Side-chain swaps in an antibody Fv designed against a penicillinase repressor

The target was the penicillinase repressor from Aquisalinus.

Target sequence: MSHDLKPSNTELVVLKVLWKQGALPMRALHEACFAQLNWSLSSSRTTVQRMVDKGLLAMERKDGVAHYIPAVEKTRTLANLTRDFLSRVMELDRPVSMSTFTGSQLLDDDELERVRKLLEEDSEP

Starting Fv, numbered sequentially along each chain: VH: QVQLQESGGDLVKPGGSLRLSCAASGFTFSSYYMNWVRQAPGKGLEWLSSINSDSSTINYADSVKGRFTISRDNAKNSLYLQMNSLRAEDTAVYYCARLVFDFQDEDDEDYWGQGTLVTVSS VL: QSALTQPPSASGSPGQSVTISCTGTSSDVRDDYEVSWYQQHPGKAPKLMIYEDSKRRSGVPDRFSGSKSGNTASLTVSGLQAEDEADYFCSSQLLNYRMVFGGGTKLTVL

The predicted pose of the binder on its target:
Amino acid sequence: MSHDLKPSNTELVVLKVLWKQGALPMRALHEACFAQLNWSLSSSRTTVQRMVDKGLLAMERKDGVAHYIPAVEKTRTLANLTRDFLSRVMELDRPVSMSTFTGSQLLDDDELERVRKLLEEDSEP
Amino acid sequence: QVQLQESGGDLVKPGGSLRLSCAASGFTFSSYYMNWVRQAPGKGLEWLSSINSDSSTINYADSVKGRFTISRDNAKNSLYLQMNSLRAEDTAVYYCARLVFDFQDEDDEDYWGQGTLVTVSS
Amino acid sequence: QSALTQPPSASGSPGQSVTISCTGTSSDVRDDYEVSWYQQHPGKAPKLMIYEDSKRRSGVPDRFSGSKSGNTASLTVSGLQAEDEADYFCSSQLLNYRMVFGGGTKLTVL
């Protein structure tokens, strides 16, 4: 159902910040993303609202302040993006060896193994 | 109806101490950041301090850091400001406020108390 | 001193327009900071009029308008009326739920 959501490169920067740091209010989220996105606070508000509307983020109030959280699961989202890259961009018609996923600054060992399993499941008929 | 009511303003001598209180009603006090803001007579507003719902995040303006302490008691719906080492320049009306920190729409609103006067004079 | 600088006073006649400036001047305020505007009548608490540079709060007349260019925000009061005589403060919300206010501008209706 919603597991087919595919964040853009920009949207992925936002998700990575939130997966790492947890829920953030708009200004903190903007500042955490600024070095990579180099955009205005107004652009951040627009992008985050579109991500909420698309189901990539949810909003909750904490201390009376809107905070944003991921609405998509980290390992499944990353596996789907990897699958799409291998299929659509690299045009590969065979499974890729998962041994290339031996380390990550984004994923811990358990998460990396989960991504490996998700990619292998997609290669089953 | 949201209400904030400050109390404890008084005349004190320089070097003295004073504790301000703010009673909150009409909203779930324990769910919000709360703030102290002051205004010297005939002068502008100065934000002093904020405290989040569980007191885990507290901020101070440089002008009062080390002398003033914000606290809250969520069971009593009360906000406090302990003021130590008072100076003449601390003379002001002190406001308790629930300020909006990321508007979602045009109906979001700040709530301010009526203010309580603190006078620091020999 | 404040990171936001306002003129201490402004004046205009009924029906005219008056613009009050607010300029960011410290390292605490980035090029993309957002400005709010407050109105304060004597003896009253401040009332928030404008947020996010130019958005009016519910119930604020459209003769109050905000704009920002570079590090200078402006509040314009058009069709000036006697009840607009008040102090006007800009403010900005900083990281970690800190705030800063401008020094205020006393608007006199002549």

All structures were computed, and the binding outcomes are predictions drawn from their interfaces, not measurements.

1. The first candidate combined heavy S31K and light E34Y. Heavy S31 (CDR-H1) had made backbone hydrogen bonds with target loop residues D63 and G64, while light E34 (CDR-L1) touched target L41 and formed a salt bridge with target R45. With these swaps, predicted affinity was lower. No reliable pose emerged, though losing the acid opposite R45 was a plausible cause.

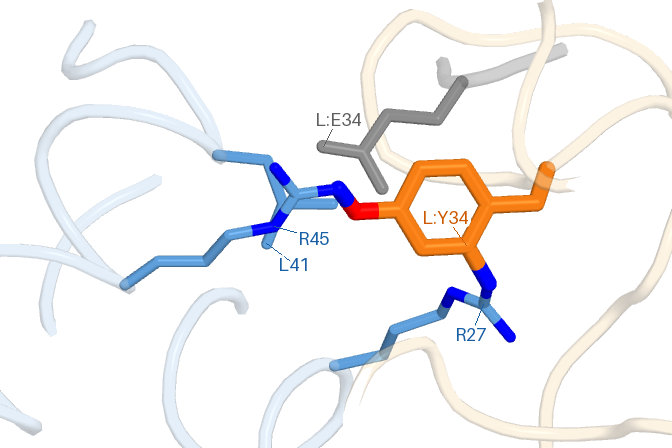
Light E34Y near target R27, L41 and R45, with the old side chain gray, the new one orange and target residues blue. Here and below, any dashes link polar atoms that lie close in one sampled model; a bond that most other predictions lack is treated as absent in the text.

2. Heavy Y33P was paired with heavy D102T. Heavy Y33 had rested on target D63 and hydrogen-bonded to its backbone, and heavy D102 (CDR-H3) had formed a salt bridge with target R45. The pair was expected to lower affinity. The complex could not be modelled with confidence, but proline lacks a backbone NH and threonine lacks a charge, so either could have broken a polar contact.

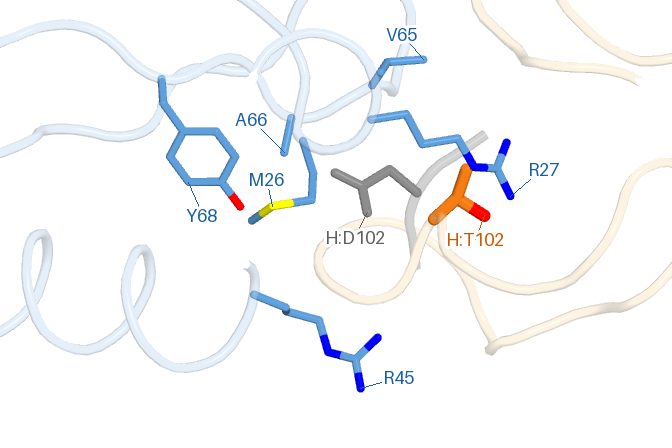
Heavy D102T with target M26, R27, R45, V65, A66 and Y68.

3. Heavy D102R and light D32S replaced, respectively, a partner of target R45 and an aspartate that hydrogen-bonded to target H30 near the like-charged target E31. Modelled binding was compromised. The pose was uncertain, although an arginine facing R45 would probably have turned attraction into repulsion.

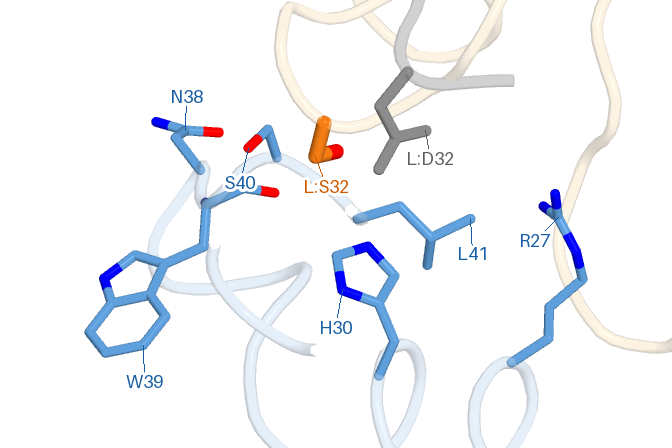
Light D32S with target R27, H30, N38, W39, S40 and L41.

4. Heavy Y32L and light D32H were introduced together. Heavy Y32 had lain against target G64, and light D32 beside target H30 and E31. This candidate was predicted to engage the target more tightly than the starting Fv, and became the best design so far. Light H32 hydrogen-bonded to target E31 and the backbone of target R27, and packed against target E31 and F34. Heavy L32 only grazed the target loop, heavy F101 gained contact with target V65, and light R30 lost its salt bridge to target E31. Replacing a repelled acid with a hydrogen-bonding ring was the likelier source of the gain, though neither swap was tested alone.

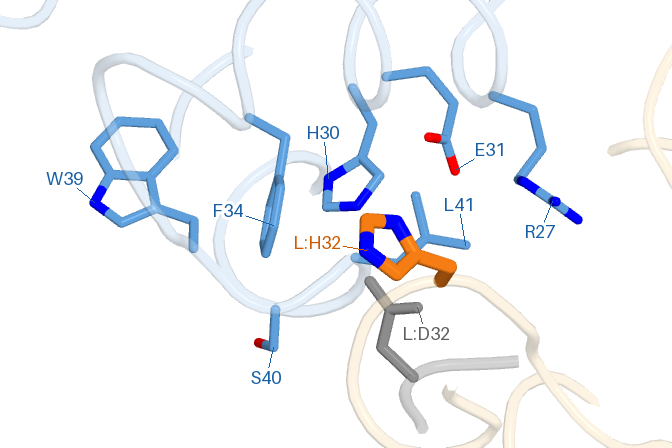
Light D32H with target R27, H30, E31, F34, W39, S40 and L41.

5. Heavy Q104E and heavy D108Y altered the part of CDR-H3 facing the target's strands. Heavy Q104 had touched target R61 and A66 and hydrogen-bonded to target Y68, while heavy D108 formed a salt bridge with R61. The model expected binding to fall sharply. No dependable pose was obtained, and the new acid at heavy 104 apparently could not make up for the lost amide and aspartate.

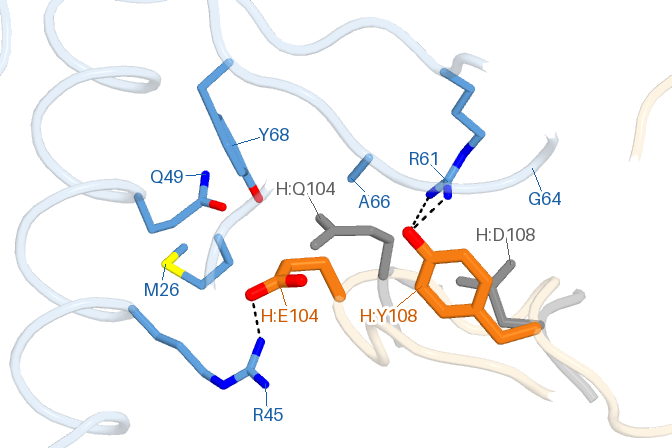
Heavy Q104E and D108Y with target M26, R45, Q49, R61, G64, A66 and Y68.

6. Heavy D108T, at that same partner of target R61, was combined with light Q93W in CDR-L3, where glutamine had made a backbone hydrogen bond with target R27. Once both were in the sequence, computed affinity was lower. Heavy T108 had no consistent target contact, and light W93 simply leaned on R27. The added bulk probably did not repay the lost polar interactions.

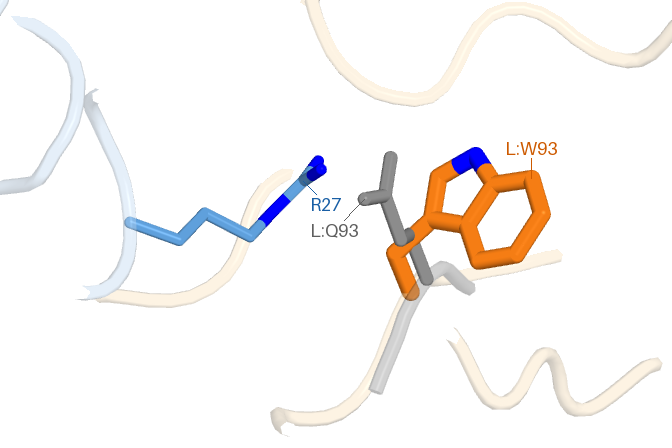
Light Q93W beside target R27.

7. Heavy F101Y and heavy D102E changed neighbors that had touched target V65 and paired with target R45, respectively. They were expected to raise affinity, and both were carried forward. Heavy Y101 kept V65 and added packing and a backbone hydrogen bond with target R27. Heavy E102 formed salt bridges with both R27 and R45 and lay against target M26 and V65. The longer acid and the added hydroxyl seemed to extend the loop's reach toward R27, but their contributions could not be separated.

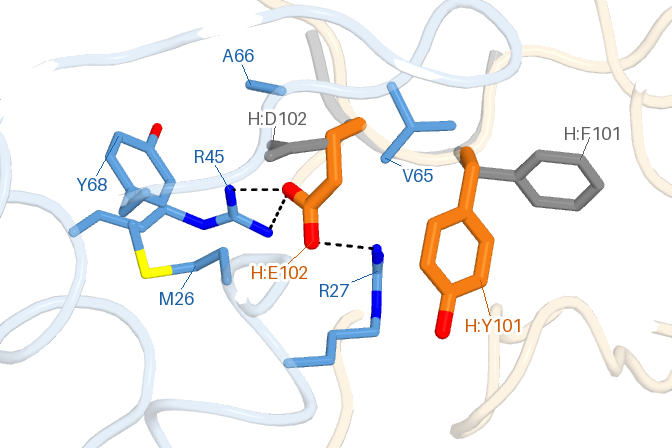
Heavy D102E and F101Y with target M26, R27, R45, V65, A66 and Y68.

8. Heavy S53I was paired with light L95N. Heavy S53 (CDR-H2) had hydrogen-bonded to target D63, and light L95 had packed against target R27 and E31. Binding would probably be severely compromised by these swaps. No trustworthy pose was found, but isoleucine has no hydroxyl to offer D63, and asparagine would be expected to cover the helix less well than leucine.

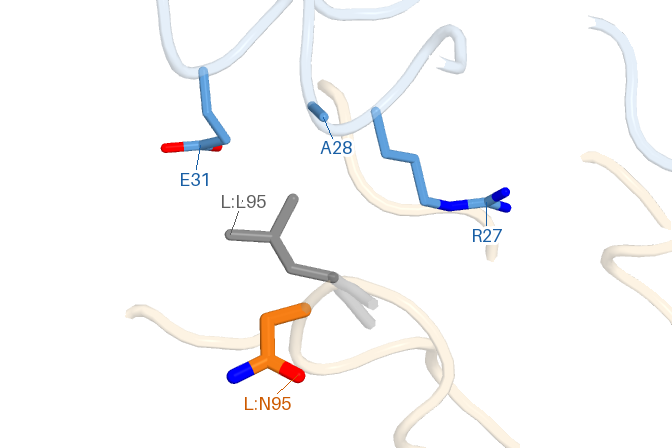
Light L95N, laid onto the earlier design's pose, with target R27, A28 and E31.

9. Heavy S31D was combined with heavy L32Y, a return to the starting residue. Heavy S31 had made backbone hydrogen bonds with target D63 and G64, which heavy L32 scarcely reached. The candidate was predicted to bind more tightly and became the best design so far. Heavy Y32 again rested on G64, heavy D31 kept only the backbone bond to G64, and heavy N52 lost a hydrogen bond to D63. Restored aromatic packing may have helped, but the contacts did not clearly explain the gain.

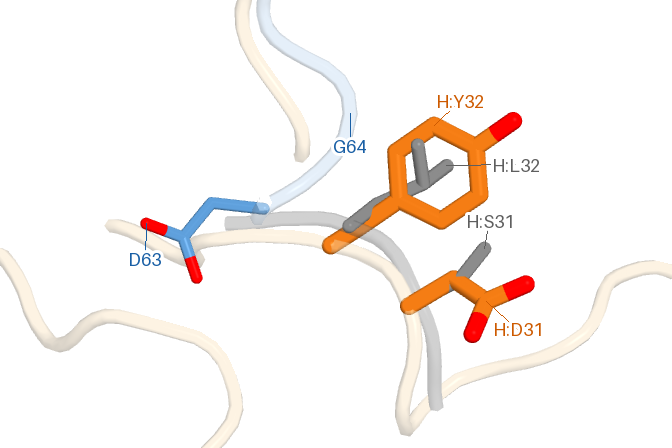
Heavy S31D and L32Y with target D63 and G64.

10. Light E34S and light L94H replaced the glutamate contacting target L41 and R45 and a leucine that only brushed target R27. The model expected binding to fall. Both new residues barely reached R27, and light K55 now lay near the like-charged R45. As in candidate 1, removing the acid probably left R45 less well complemented.

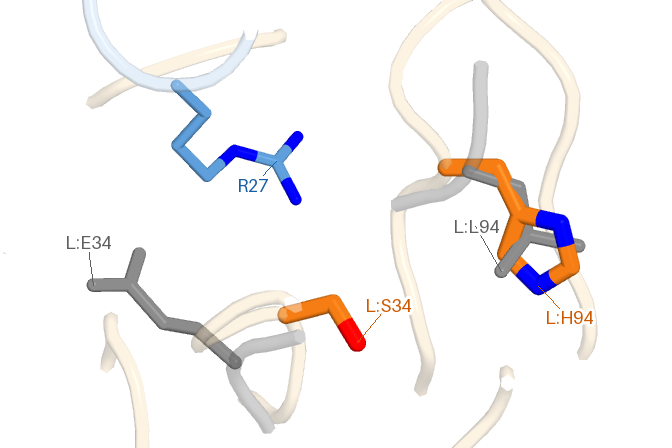
Light E34S and L94H near target R27, with the old binder laid onto the new pose.

11. Light L94F and light Y97W enlarged side chains in CDR-L3. Light L94 had been marginal to target R27, whereas light Y97 hydrogen-bonded to target D63 and packed against D63 and target V65. With these swaps, predicted affinity was much lower. Light F94 made no lasting contact, and light W97 kept only V65. Despite new CDR-L1 contacts elsewhere, losing the tyrosine hydroxyl's bond to D63 appeared costly.

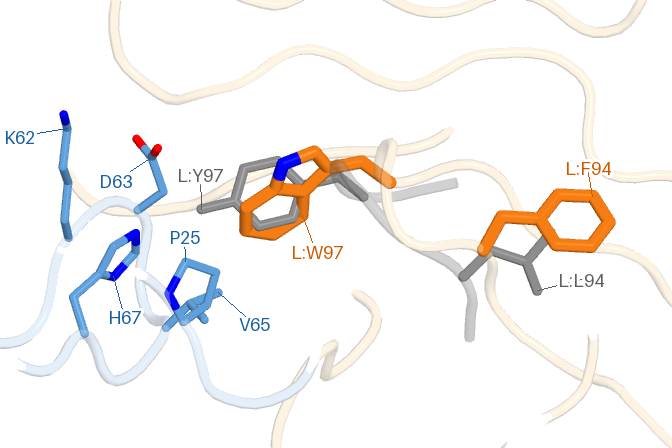
Light Y97W and L94F with target P25, K62, D63, V65 and H67.

12. Heavy N52S was paired with light E52W. Heavy N52 had touched target D63, and light E52 (CDR-L2) had packed against target R45 and formed a salt bridge with it. The swaps were expected to leave affinity about intact, and were not kept. Heavy S52 hardly met D63, while light W52 lay against R45. Heavy E102 exchanged its salt bridges for packing on target P25 and a hydrogen bond to the backbone of target M26. These contacts, with an aromatic ring against the arginine, may have offset the lost charge pairs.

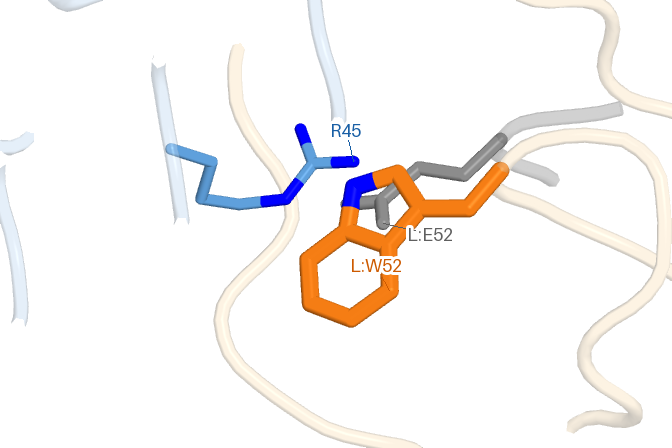
Light E52W beside target R45.

13. Light Y33H and light E34R changed a tyrosine with no stable target contact and the glutamate beside target L41 and R45. Modelled binding was compromised. Light H33 just grazed target R27, light R34 sat near that same positive charge, and heavy Y101 and E102 lost their hold on R27. Repulsion was a likely factor, and every candidate lacking the acid at light 34 had fared worse.

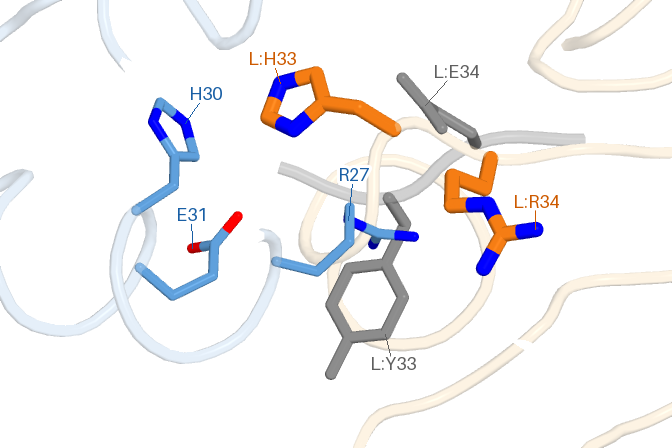
Light E34R and Y33H with target R27, H30 and E31, the old binder laid onto the new pose.

14. Heavy D31S was combined with heavy E102Q. Heavy D31 had bonded to the backbone of target G64, and heavy E102 had touched target M26 and paired with target R27 and R45. This candidate was predicted to engage the target far less tightly than the best design so far. It gave no convincing pose. Glutamine preserves shape but not charge, suggesting, with candidates 2 and 3, that an acid suited heavy 102.

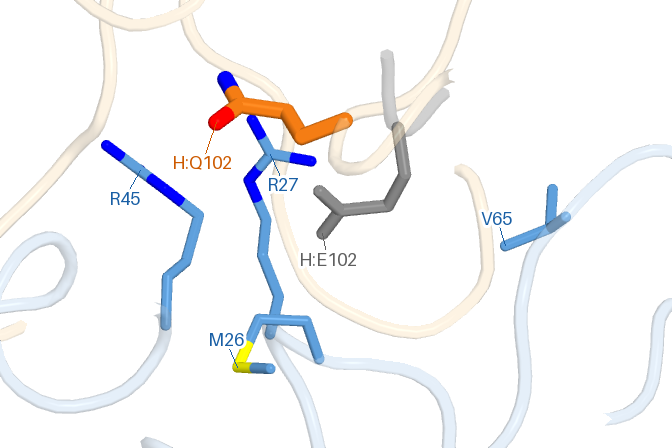
Heavy E102Q with target M26, R27, R45 and V65.

15. Heavy D105E and light Y97R replaced an aspartate at the fringe of target R61 and the tyrosine contacting target D63 and V65. The model expected binding to fall steeply. The binder could not be placed reliably. Although arginine might pair with D63, the result, like candidate 11, suggested a need for tyrosine's combination of ring and hydroxyl.

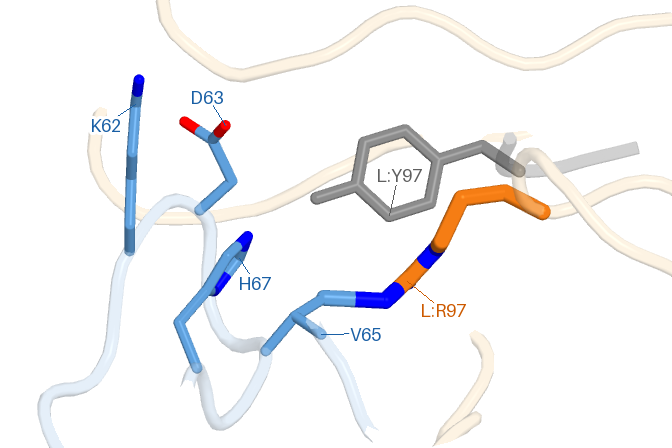
Light Y97R with target K62, D63, V65 and H67.

16. Heavy D31S was paired with heavy Y101S. Heavy D31 had bonded to the backbone of target G64, while heavy Y101 packed against target R27 and V65 and made a backbone hydrogen bond with R27. With both swaps, computed affinity was much lower. The pose was unresolved. Serine probably could not fill the ring's space, although D31S, shared with candidate 14, may have contributed to both losses.

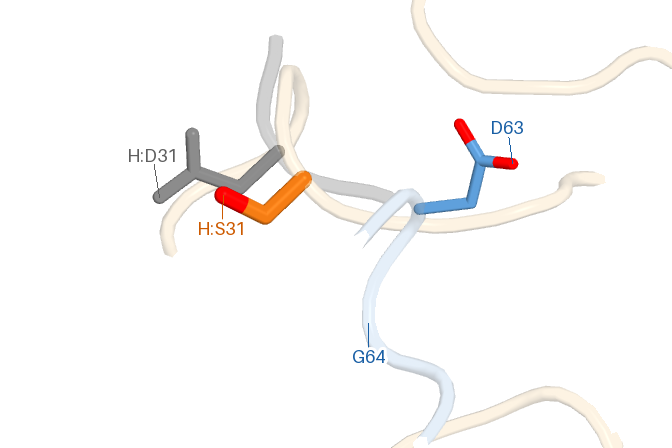
Heavy D31S, laid onto the earlier design's pose, with target D63 and G64.

Candidate 9 was the best overall, carrying heavy S31D, F101Y and D102E and light D32H. Its predicted binding was far better than that of the starting Fv, with moderate confidence in the modelled interface.

Final sequence: VH: QVQLQESGGDLVKPGGSLRLSCAASGFTFSDYYMNWVRQAPGKGLEWLSSINSDSSTINYADSVKGRFTISRDNAKNSLYLQMNSLRAEDTAVYYCARLVYEFQDEDDEDYWGQGTLVTVSS VL: QSALTQPPSASGSPGQSVTISCTGTSSDVRDHYEVSWYQQHPGKAPKLMIYEDSKRRSGVPDRFSGSKSGNTASLTVSGLQAEDEADYFCSSQLLNYRMVFGGGTKLTVL

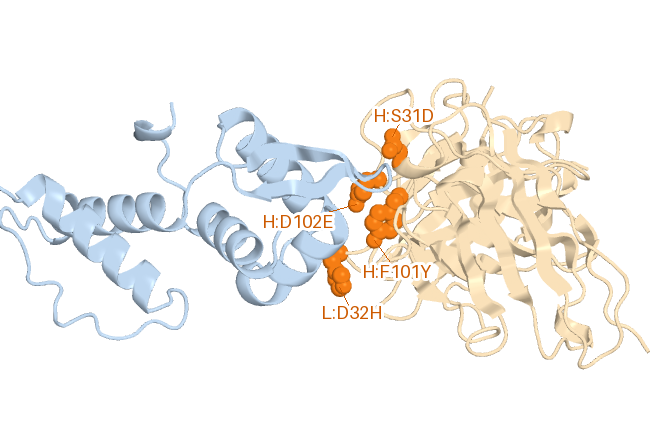
The final complex, with the target pale blue, the binder pale orange and side chains that differ from the start as orange spheres.

Although swaps were only tested in pairs, the predictions favored acids facing the target's arginines: glutamates at heavy 102 and light 34 for R27 and R45, and aspartate at heavy 108 for R61. Along the target helix bearing R27, E31 and F34, they favored histidine at light 32, glutamine at light 93 and leucine at light 95. Around the target's D63–G64 loop and adjoining strands, they favored tyrosines at heavy 32, 33 and 101 and light 97, aspartate at heavy 31, and hydrogen-bonding serine and glutamine at heavy 53 and 104. Position 52 of each chain appeared more tolerant. The predictions argued against placing positive charge near target R27 or R45, removing the acid at heavy 102, heavy 108 or light 34, shrinking the ring at heavy 101, or giving up the hydroxyls that met target D63.